# Side-chain swaps in a minibinder against Caffeine-induced death protein 2

The binder covers a largely helical surface of Caffeine-induced death protein 2 from Mortierellaceae, where a strip of valine and isoleucine side chains is bordered by charged residues and by the loop that ends the chain.

Target sequence: MPAIAETTCYNLSKFRATMKSFRVLDDNIMLRLNETNTHAEAACASFFNELVAAYQKRDASIKFCLETMDKNIAVKKEKLYQDPDDYTLKDSIMTDESKRQIIANESVVEDIVRGRSLKAFQEKCALFDLPGDMQEFLDKRHG

Starting minibinder, 81 residues: SMAAAVEILRLALDSPRGLRKAISLLREKASRSGDPEARRHMRRAERAYRKGEITASMEYMFEVMEHLSDDELREIIRELQ

The predicted pose of the binder on its target:
Amino acid sequence: MPAIAETTCYNLSKFRATMKSFRVLDDNIMLRLNETNTHAEAACASFFNELVAAYQKRDASIKFCLETMDKNIAVKKEKLYQDPDDYTLKDSIMTDESKRQIIANESVVEDIVRGRSLKAFQEKCALFDLPGDMQEFLDKRHG
Amino acid sequence: SMAAAVEILRLALDSPRGLRKAISLLREKASRSGDPEARRHMRRAERAYRKGEITASMEYMFEVMEHLSDDELREIIRELQ
Repeated sequence: MPAIAETTCYNLSKFRATMKSFRVLDDNIMLRLNETNTHAEAACASFFNELVAAYQKRDASIKFCLETMDKNIAVKKEKLYQDPDDYTLKDSIMTDESKRQIIANESVVEDIVRGRSLKAFQEKCALFDLPGDMQEFLDKRHG
Repeated sequence: SMAAAVEILRLALDSPRGLRKAISLLREKASRSGDPEARRHMRRAERAYRKGEITASMEYMFEVMEHLSDDELREIIRELQ
């Protein structure tokens, strides 16, 4: 079951509010890390699991919206092929494509937020071994 | 604040010229900064942008914003809106 409704994908204000609600841990990363006994391996592991769960929810939400929009755009484009002078349908497709681009841009913002959160986590939980794919993600980042 | 910096990145991506405008506004703030780290990150952000490395550019832009006050960040937000 997706964490975000299809109708929310098309309401960009609601989409952004929903994504912000899924980023509460990242938005408060330093406060949360300062409250954590980062010398305890179990506390760091628990914190890391919270981060991964938040990342997975945001990833799934963006993916669901993009896939849903792509499917609906494809249906509309097939209808337009059958009636190419339907300017109302053409305008609707252009609007959907514009909204899709804004949803896609969220992936770029997500990469930046996630990288900063993982860097903060690694600095405070220095003895915690990140999974190799996440360590590789951090090693390739600039700054 | 992180929330303000995230908002600037969103606004930069919301329009075709938004990223270019955000870079210009950050350059102005970084040039007035007495912090050599902010200016170094700004040069890196601009270099990445010229290479078409958008994510890297935005990462460096975020580093610049960490050296700016909330008042400066909110001014940039107003200019981008």

Helices 1 and 4 of the binder face this surface. Binder L9, L13, M58 and F62 gather around target V108 and I112, while binder R10, D14, E59 and E66 form salt bridges with target E106, R16, R141 and R116, respectively.

Every structure, gain, loss and tie described here is computed rather than measured. Each mutant is built on and compared with the template, the best design up to that point.

## L9Y and E59A

The L9Y/E59A mutant is predicted to bind worse than the template. Beforehand, both binder residues lie against target I112, and E59 pairs with target R141. The mutant cannot be placed reliably on the target, so its contacts offer no explanation.

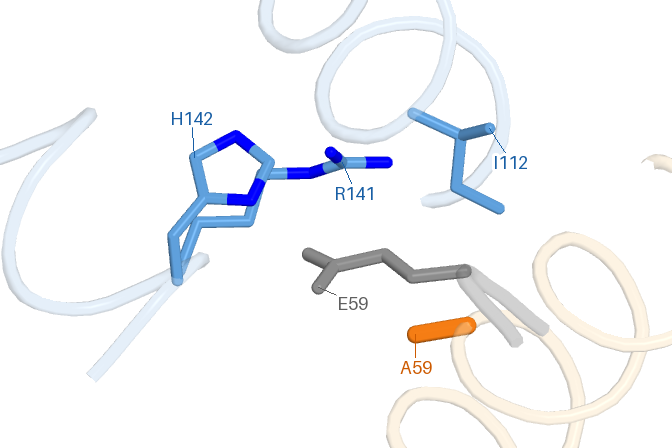
E59A beside target I112, R141 and H142, with the old side chain in gray, the new one in orange and target residues in blue. Only one of the repeated predictions is pictured each time, with dashes for its possible hydrogen bonds; some don't hold up in repeat predictions, and the text doesn't count them.

## L9F

For predicted binding, L9F is of little consequence. Phenylalanine rests on target I112 as leucine does, and binder V6 gains contact with target V109. The site seems to accept a larger hydrophobic group without rewarding it, and the template keeps leucine.

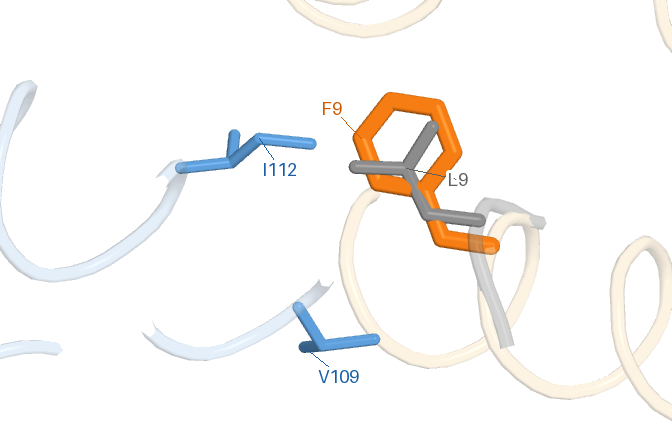
L9F with target V109 and I112.

## E63L

Modelling E63L suggests better binding to the target. On helix 4, glutamate only grazes target R116 and G143, and leucine is similarly peripheral, also brushing target H142. The contacts do not explain the gain, although an uncharged side chain may be cheaper to shield from water here. E63L is carried forward.

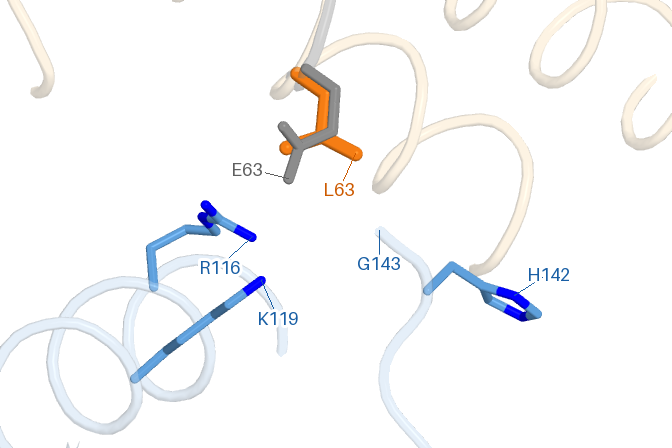
E63L with target R116, K119, H142 and G143.

## R10W and L13D

The R10W/L13D mutant is computed to be strongly affinity-reducing. Tryptophan trades arginine's salt bridge to target E106 for a hydrogen bond. Aspartate still meets target N105 but loses leucine's contact with target V108, and binder L9 and M58 leave target I112. A charge beside the hydrophobic strip is a plausible cost, though either swap could be responsible.

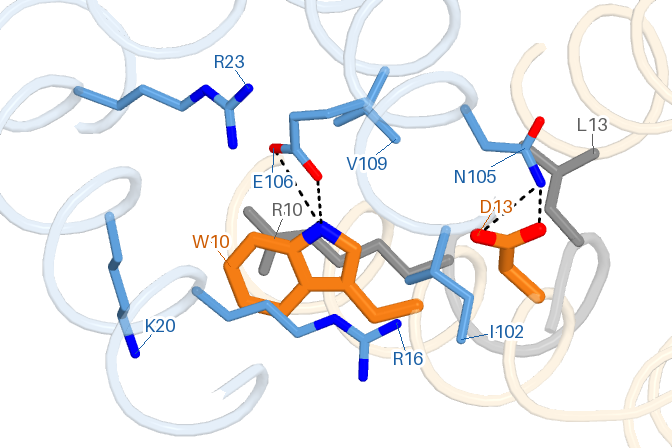
R10W and L13D with target residues including R16, N105 and E106.

## E59D and E66W

Relative to the template, E59D with E66W makes a poorer predicted binder. The shorter aspartate pairs with target R141 and R116 but gives up target I112 and H142. Tryptophan loses the salt bridge from binder E66 to target R116 and finds no stable partner. Aspartate's new pairing apparently cannot offset these losses.

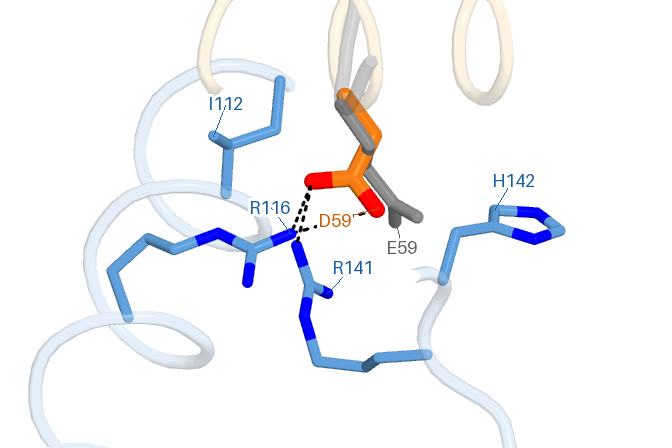
E59D with target I112, R116, R141 and H142.

## M2R and V6W

Set against the template, M2R/V6W is predicted to bind far worse. In the template, binder M2 lies on target D26 and D27, while V6 skims target R23, V109 and V113. The mutant has no dependable bound arrangement, so crowding by tryptophan is only a conjecture.

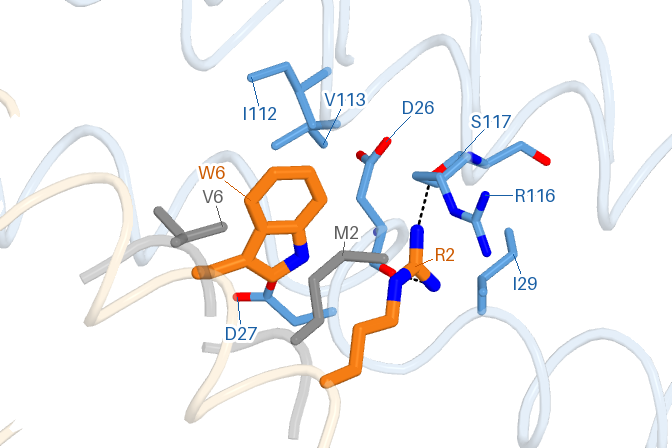
M2R and V6W with target residues including D26, D27, V113 and R116.

## R10M and T55F

For predicted binding, R10M with T55F is beneficial. Arginine pairs with target E106 but sits near the like charges of target R16 and R23; methionine instead fits against target R16, N105, E106 and V109. On helix 4, threonine hardly reaches target V108, whereas phenylalanine covers target V108, D111, I112 and R141. Less repulsion and more buried surface may both contribute, and both swaps enter the template.

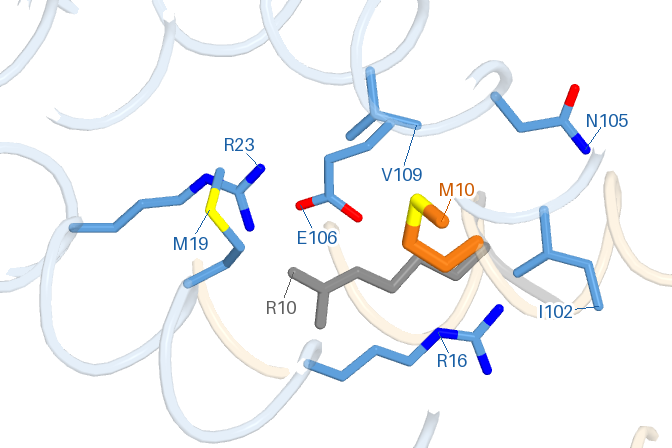
R10M with target residues including R16, R23, N105, E106 and V109.

## L13Y and F55A

Modelling L13Y with F55A suggests much poorer binding. Binder L13 contacts target N105 and V108 and makes a backbone hydrogen bond to N105, whereas tyrosine merely brushes target I102 and N105. Of phenylalanine's partners, alanine retains only target V108. Poorer packing on both helices probably underlies the drop.

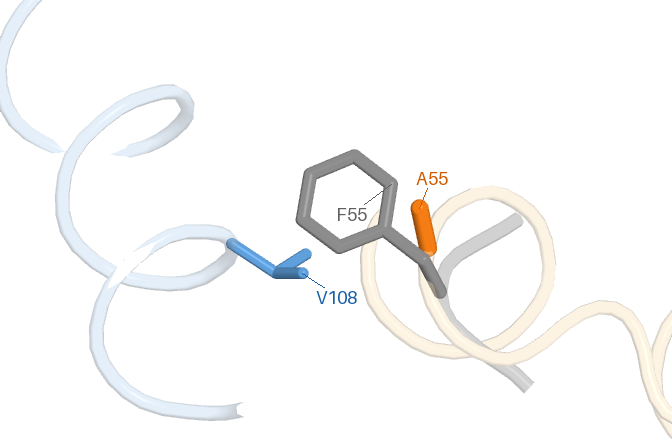
F55A beside target V108, with the old binder laid onto the new pose.

## L13T and D14Y

The prediction classes L13T/D14Y as strongly affinity-reducing. Threonine keeps contact with target N105 but loses the backbone hydrogen bond and target V108. Tyrosine gives up aspartate's salt bridge to target R16 for glancing contacts. Binder F55 also loses most of its partners, suggesting that a disturbance on helix 1 can spread to helix 4.

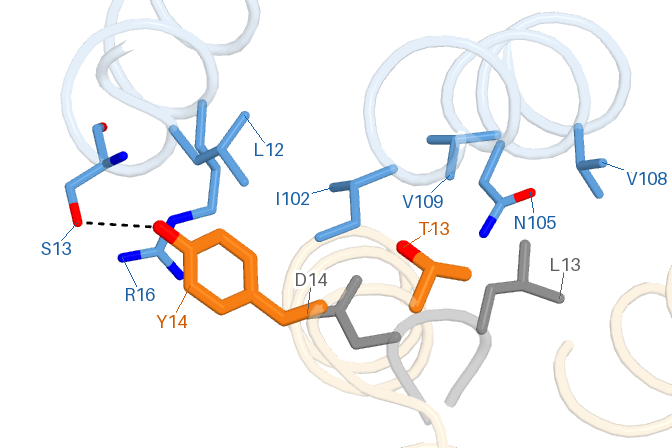
L13T and D14Y with target residues including R16, I102, N105 and V108.

## A3N and E59T

Compared with the template, A3N/E59T is expected to be a far poorer binder. Asparagine reaches target K20 and hydrogen-bonds to target D27, both scarcely touched by alanine. Threonine, however, loses glutamate's salt bridge to target R141 and hydrogen bond to target H142, and binder Y60 leaves that histidine. The losses at the loop seem to outweigh the new contacts.

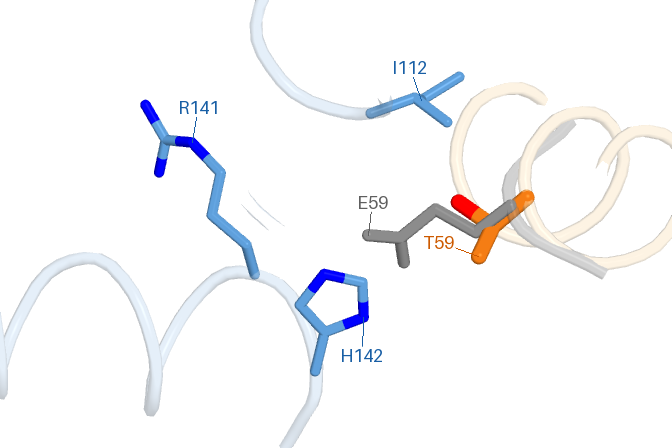
E59T with target I112, R141 and H142.

## L9A and Y60R

The L9A/Y60R mutant is predicted to bind far worse than the template. Leucine spans target V109 and I112, while alanine only just reaches V109. Arginine loses tyrosine's contact with target H142 and settles nowhere else on the target. Each swap removes packing, so their shares of the loss cannot be separated.

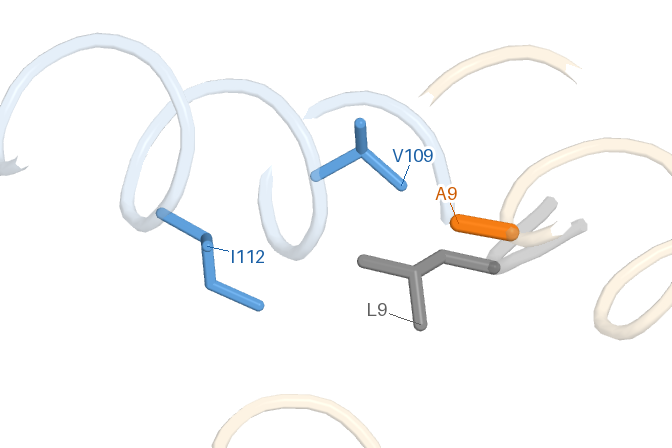
L9A with target V109 and I112.

## E59D and L63H

For modelled binding, E59D with L63H is harmful. Aspartate preserves the salt bridge to target R141 but loses target I112 and H142. Histidine, like leucine, stays at the margin of the target's terminal loop. This suggests that reach matters alongside charge at binder position 59, although histidine may carry its own cost.

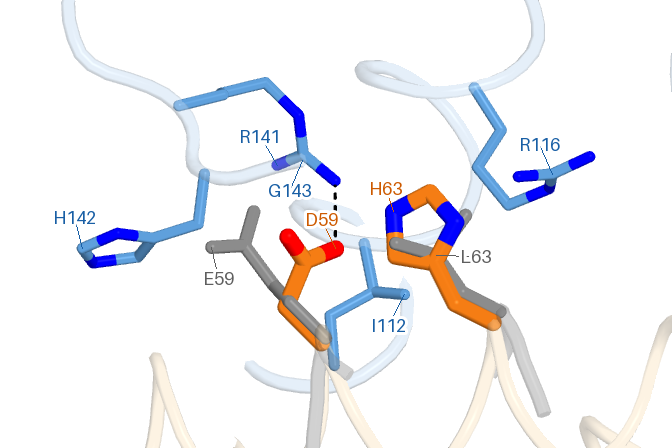
E59D and L63H with target I112, R116, R141, H142 and G143.

## E59Q

Modelling E59Q suggests poorer binding. Glutamine hydrogen-bonds to target H142 and the backbone of target R141, but the salt bridge and the contact with target I112 disappear. Because this lone swap nearly preserves size, it points to the negative charge as something that hydrogen bonds do not replace.

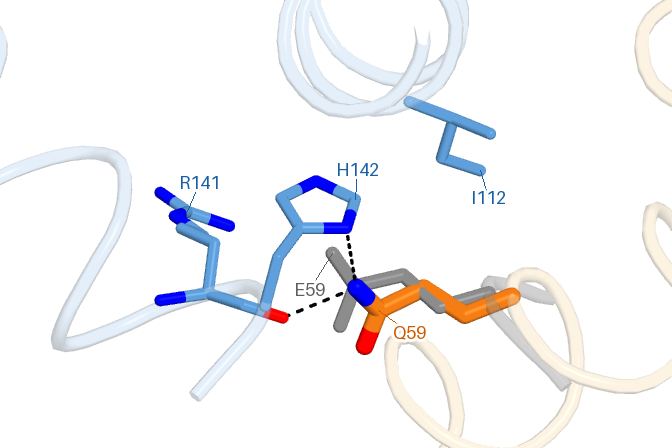
E59Q with target I112, R141 and H142.

## A3Q and L63R

The A3Q/L63R mutant is computed to be affinity-reducing. Both original side chains make only marginal contact, whereas glutamine lies against target K20 and D27, and arginine hydrogen-bonds to the backbone of target H142 and G143. Meanwhile, binder L9 loses its packing with target V109, and binder E59 with target H142. The added edge contacts may come at the expense of more useful ones.

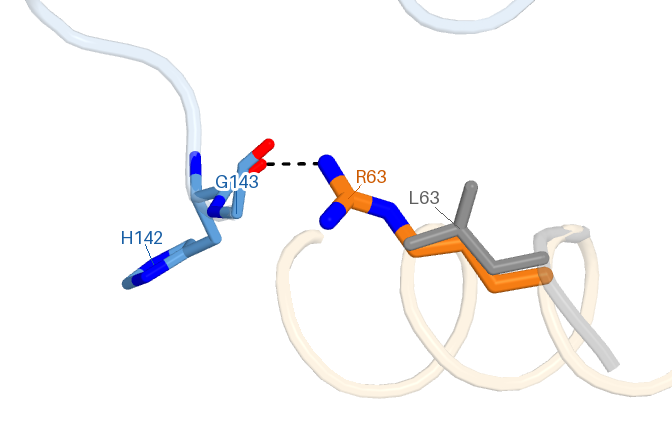
L63R with target H142 and G143.

## L13Y and F62Q

Relative to the template, L13Y with F62Q makes a far poorer predicted binder. In the template, binder L13 sits on target N105 and V108, and F62 on target I112 and R116. A bulkier residue at one site and a polar one at the other could spoil this packing, but the mutant's placement is too uncertain to show it.

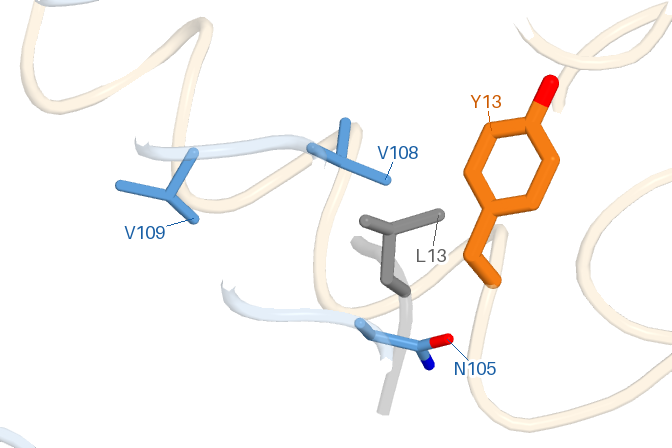
L13Y with target N105, V108 and V109.

## D14L and M58L

The D14L/M58L mutant is predicted to bind far better than the template. Binder position 14 exchanges a salt bridge to target R16 for hydrophobic contact with target I102, and binder E7 takes over the pairing with R16. Binder L58 touches target V108 and I112 more lightly than methionine does. Longer coverage of the strip is a plausible cause, but neither swap is tested alone. Both are carried forward.

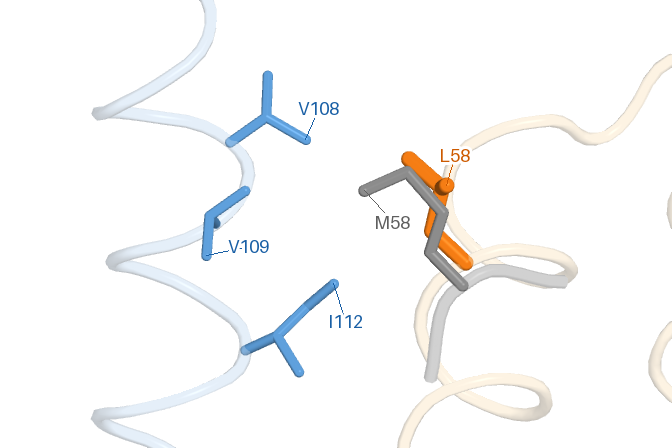
M58L with target V108, V109 and I112.

## Y60W and L63M

For predicted binding, Y60W with L63M makes little difference. Tryptophan lies against target H142 as tyrosine does, and methionine keeps leucine's contact with target R116 while adding target H142 and G143. Both swaps conserve side-chain character, which may explain the tie. The template is unchanged.

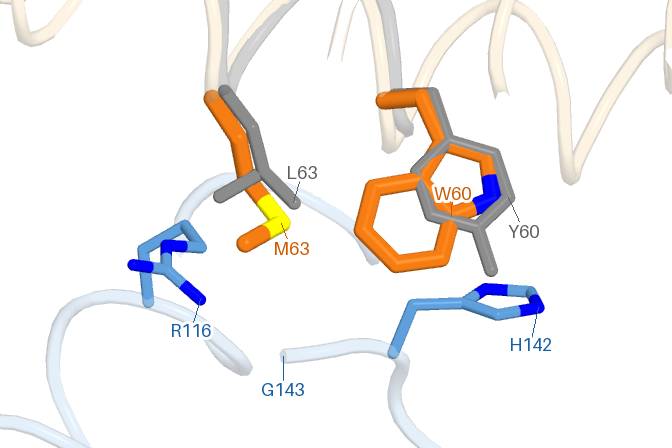
Y60W and L63M with target R116, H142 and G143.

## E59G and E66S

Modelling E59G with E66S suggests much poorer binding. Glycine loses glutamate's interactions with target R141 and H142, and serine loses the salt bridge to target R116. Binder A56, Y60 and L63 also lose their packing, so the two glutamates together appear to hold helix 4 against the target.

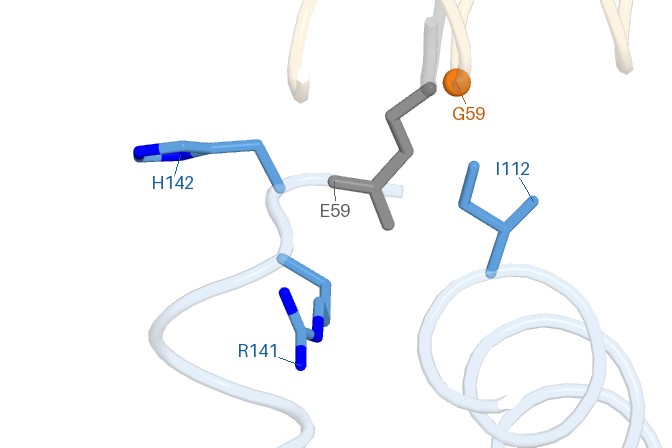
E59G with target I112, R141 and H142.

## E63L, R10M, T55F, D14L and M58L combined

The best design carries these five swaps and is predicted to bind far better than the start, with a confidently modelled interface.

Final sequence: SMAAAVEILMLALLSPRGLRKAISLLREKASRSGDPEARRHMRRAERAYRKGEIFASLEYMFLVMEHLSDDELREIIRELQ

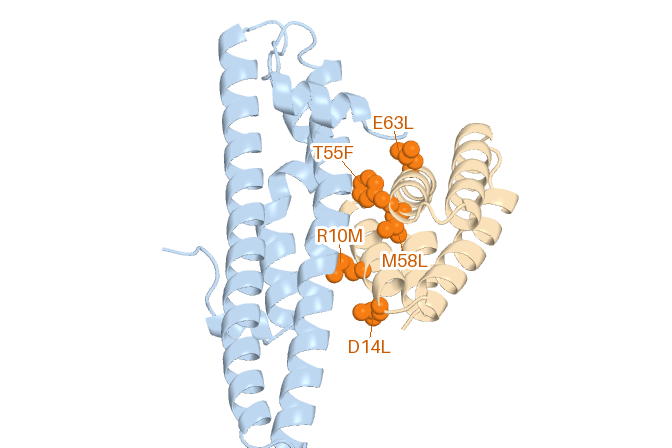
The whole final complex, with the target in pale blue, the binder in pale orange and side chains that differ from the start as orange spheres.

## What the target wants from a binder

The predictions favor nonpolar coverage of target I102, V108, V109 and I112. Binder helix 1 supplies aliphatic side chains at V6, L9, M10, L13 and L14, and helix 4 supplies rings at F55 and F62, with leucine suitable at position 58. Phenylalanine is tolerated at binder position 9, whereas every mutant replacing L13 fares far worse. Most of this evidence comes from paired swaps, so it supports the pattern more firmly than any single residue.

Around the strip, the predictions favor binder glutamates facing target arginines: E7 with R16, E66 with R116 and, best supported, E59 with R141. Glutamate at position 59 combines the charge for that bridge with the length to reach target I112 and H142. Nearby, the favored binder residues are an aromatic at position 60 and leucine or methionine at 63.

The changes to avoid, on these predictions, are shortening or neutralizing binder E59, trimming L9 or F55 to alanine, and putting polar side chains in place of L13 or F62. Extra hydrogen bonds at the rim are not favored when they come with lost contacts on the hydrophobic strip or the target's terminal loop.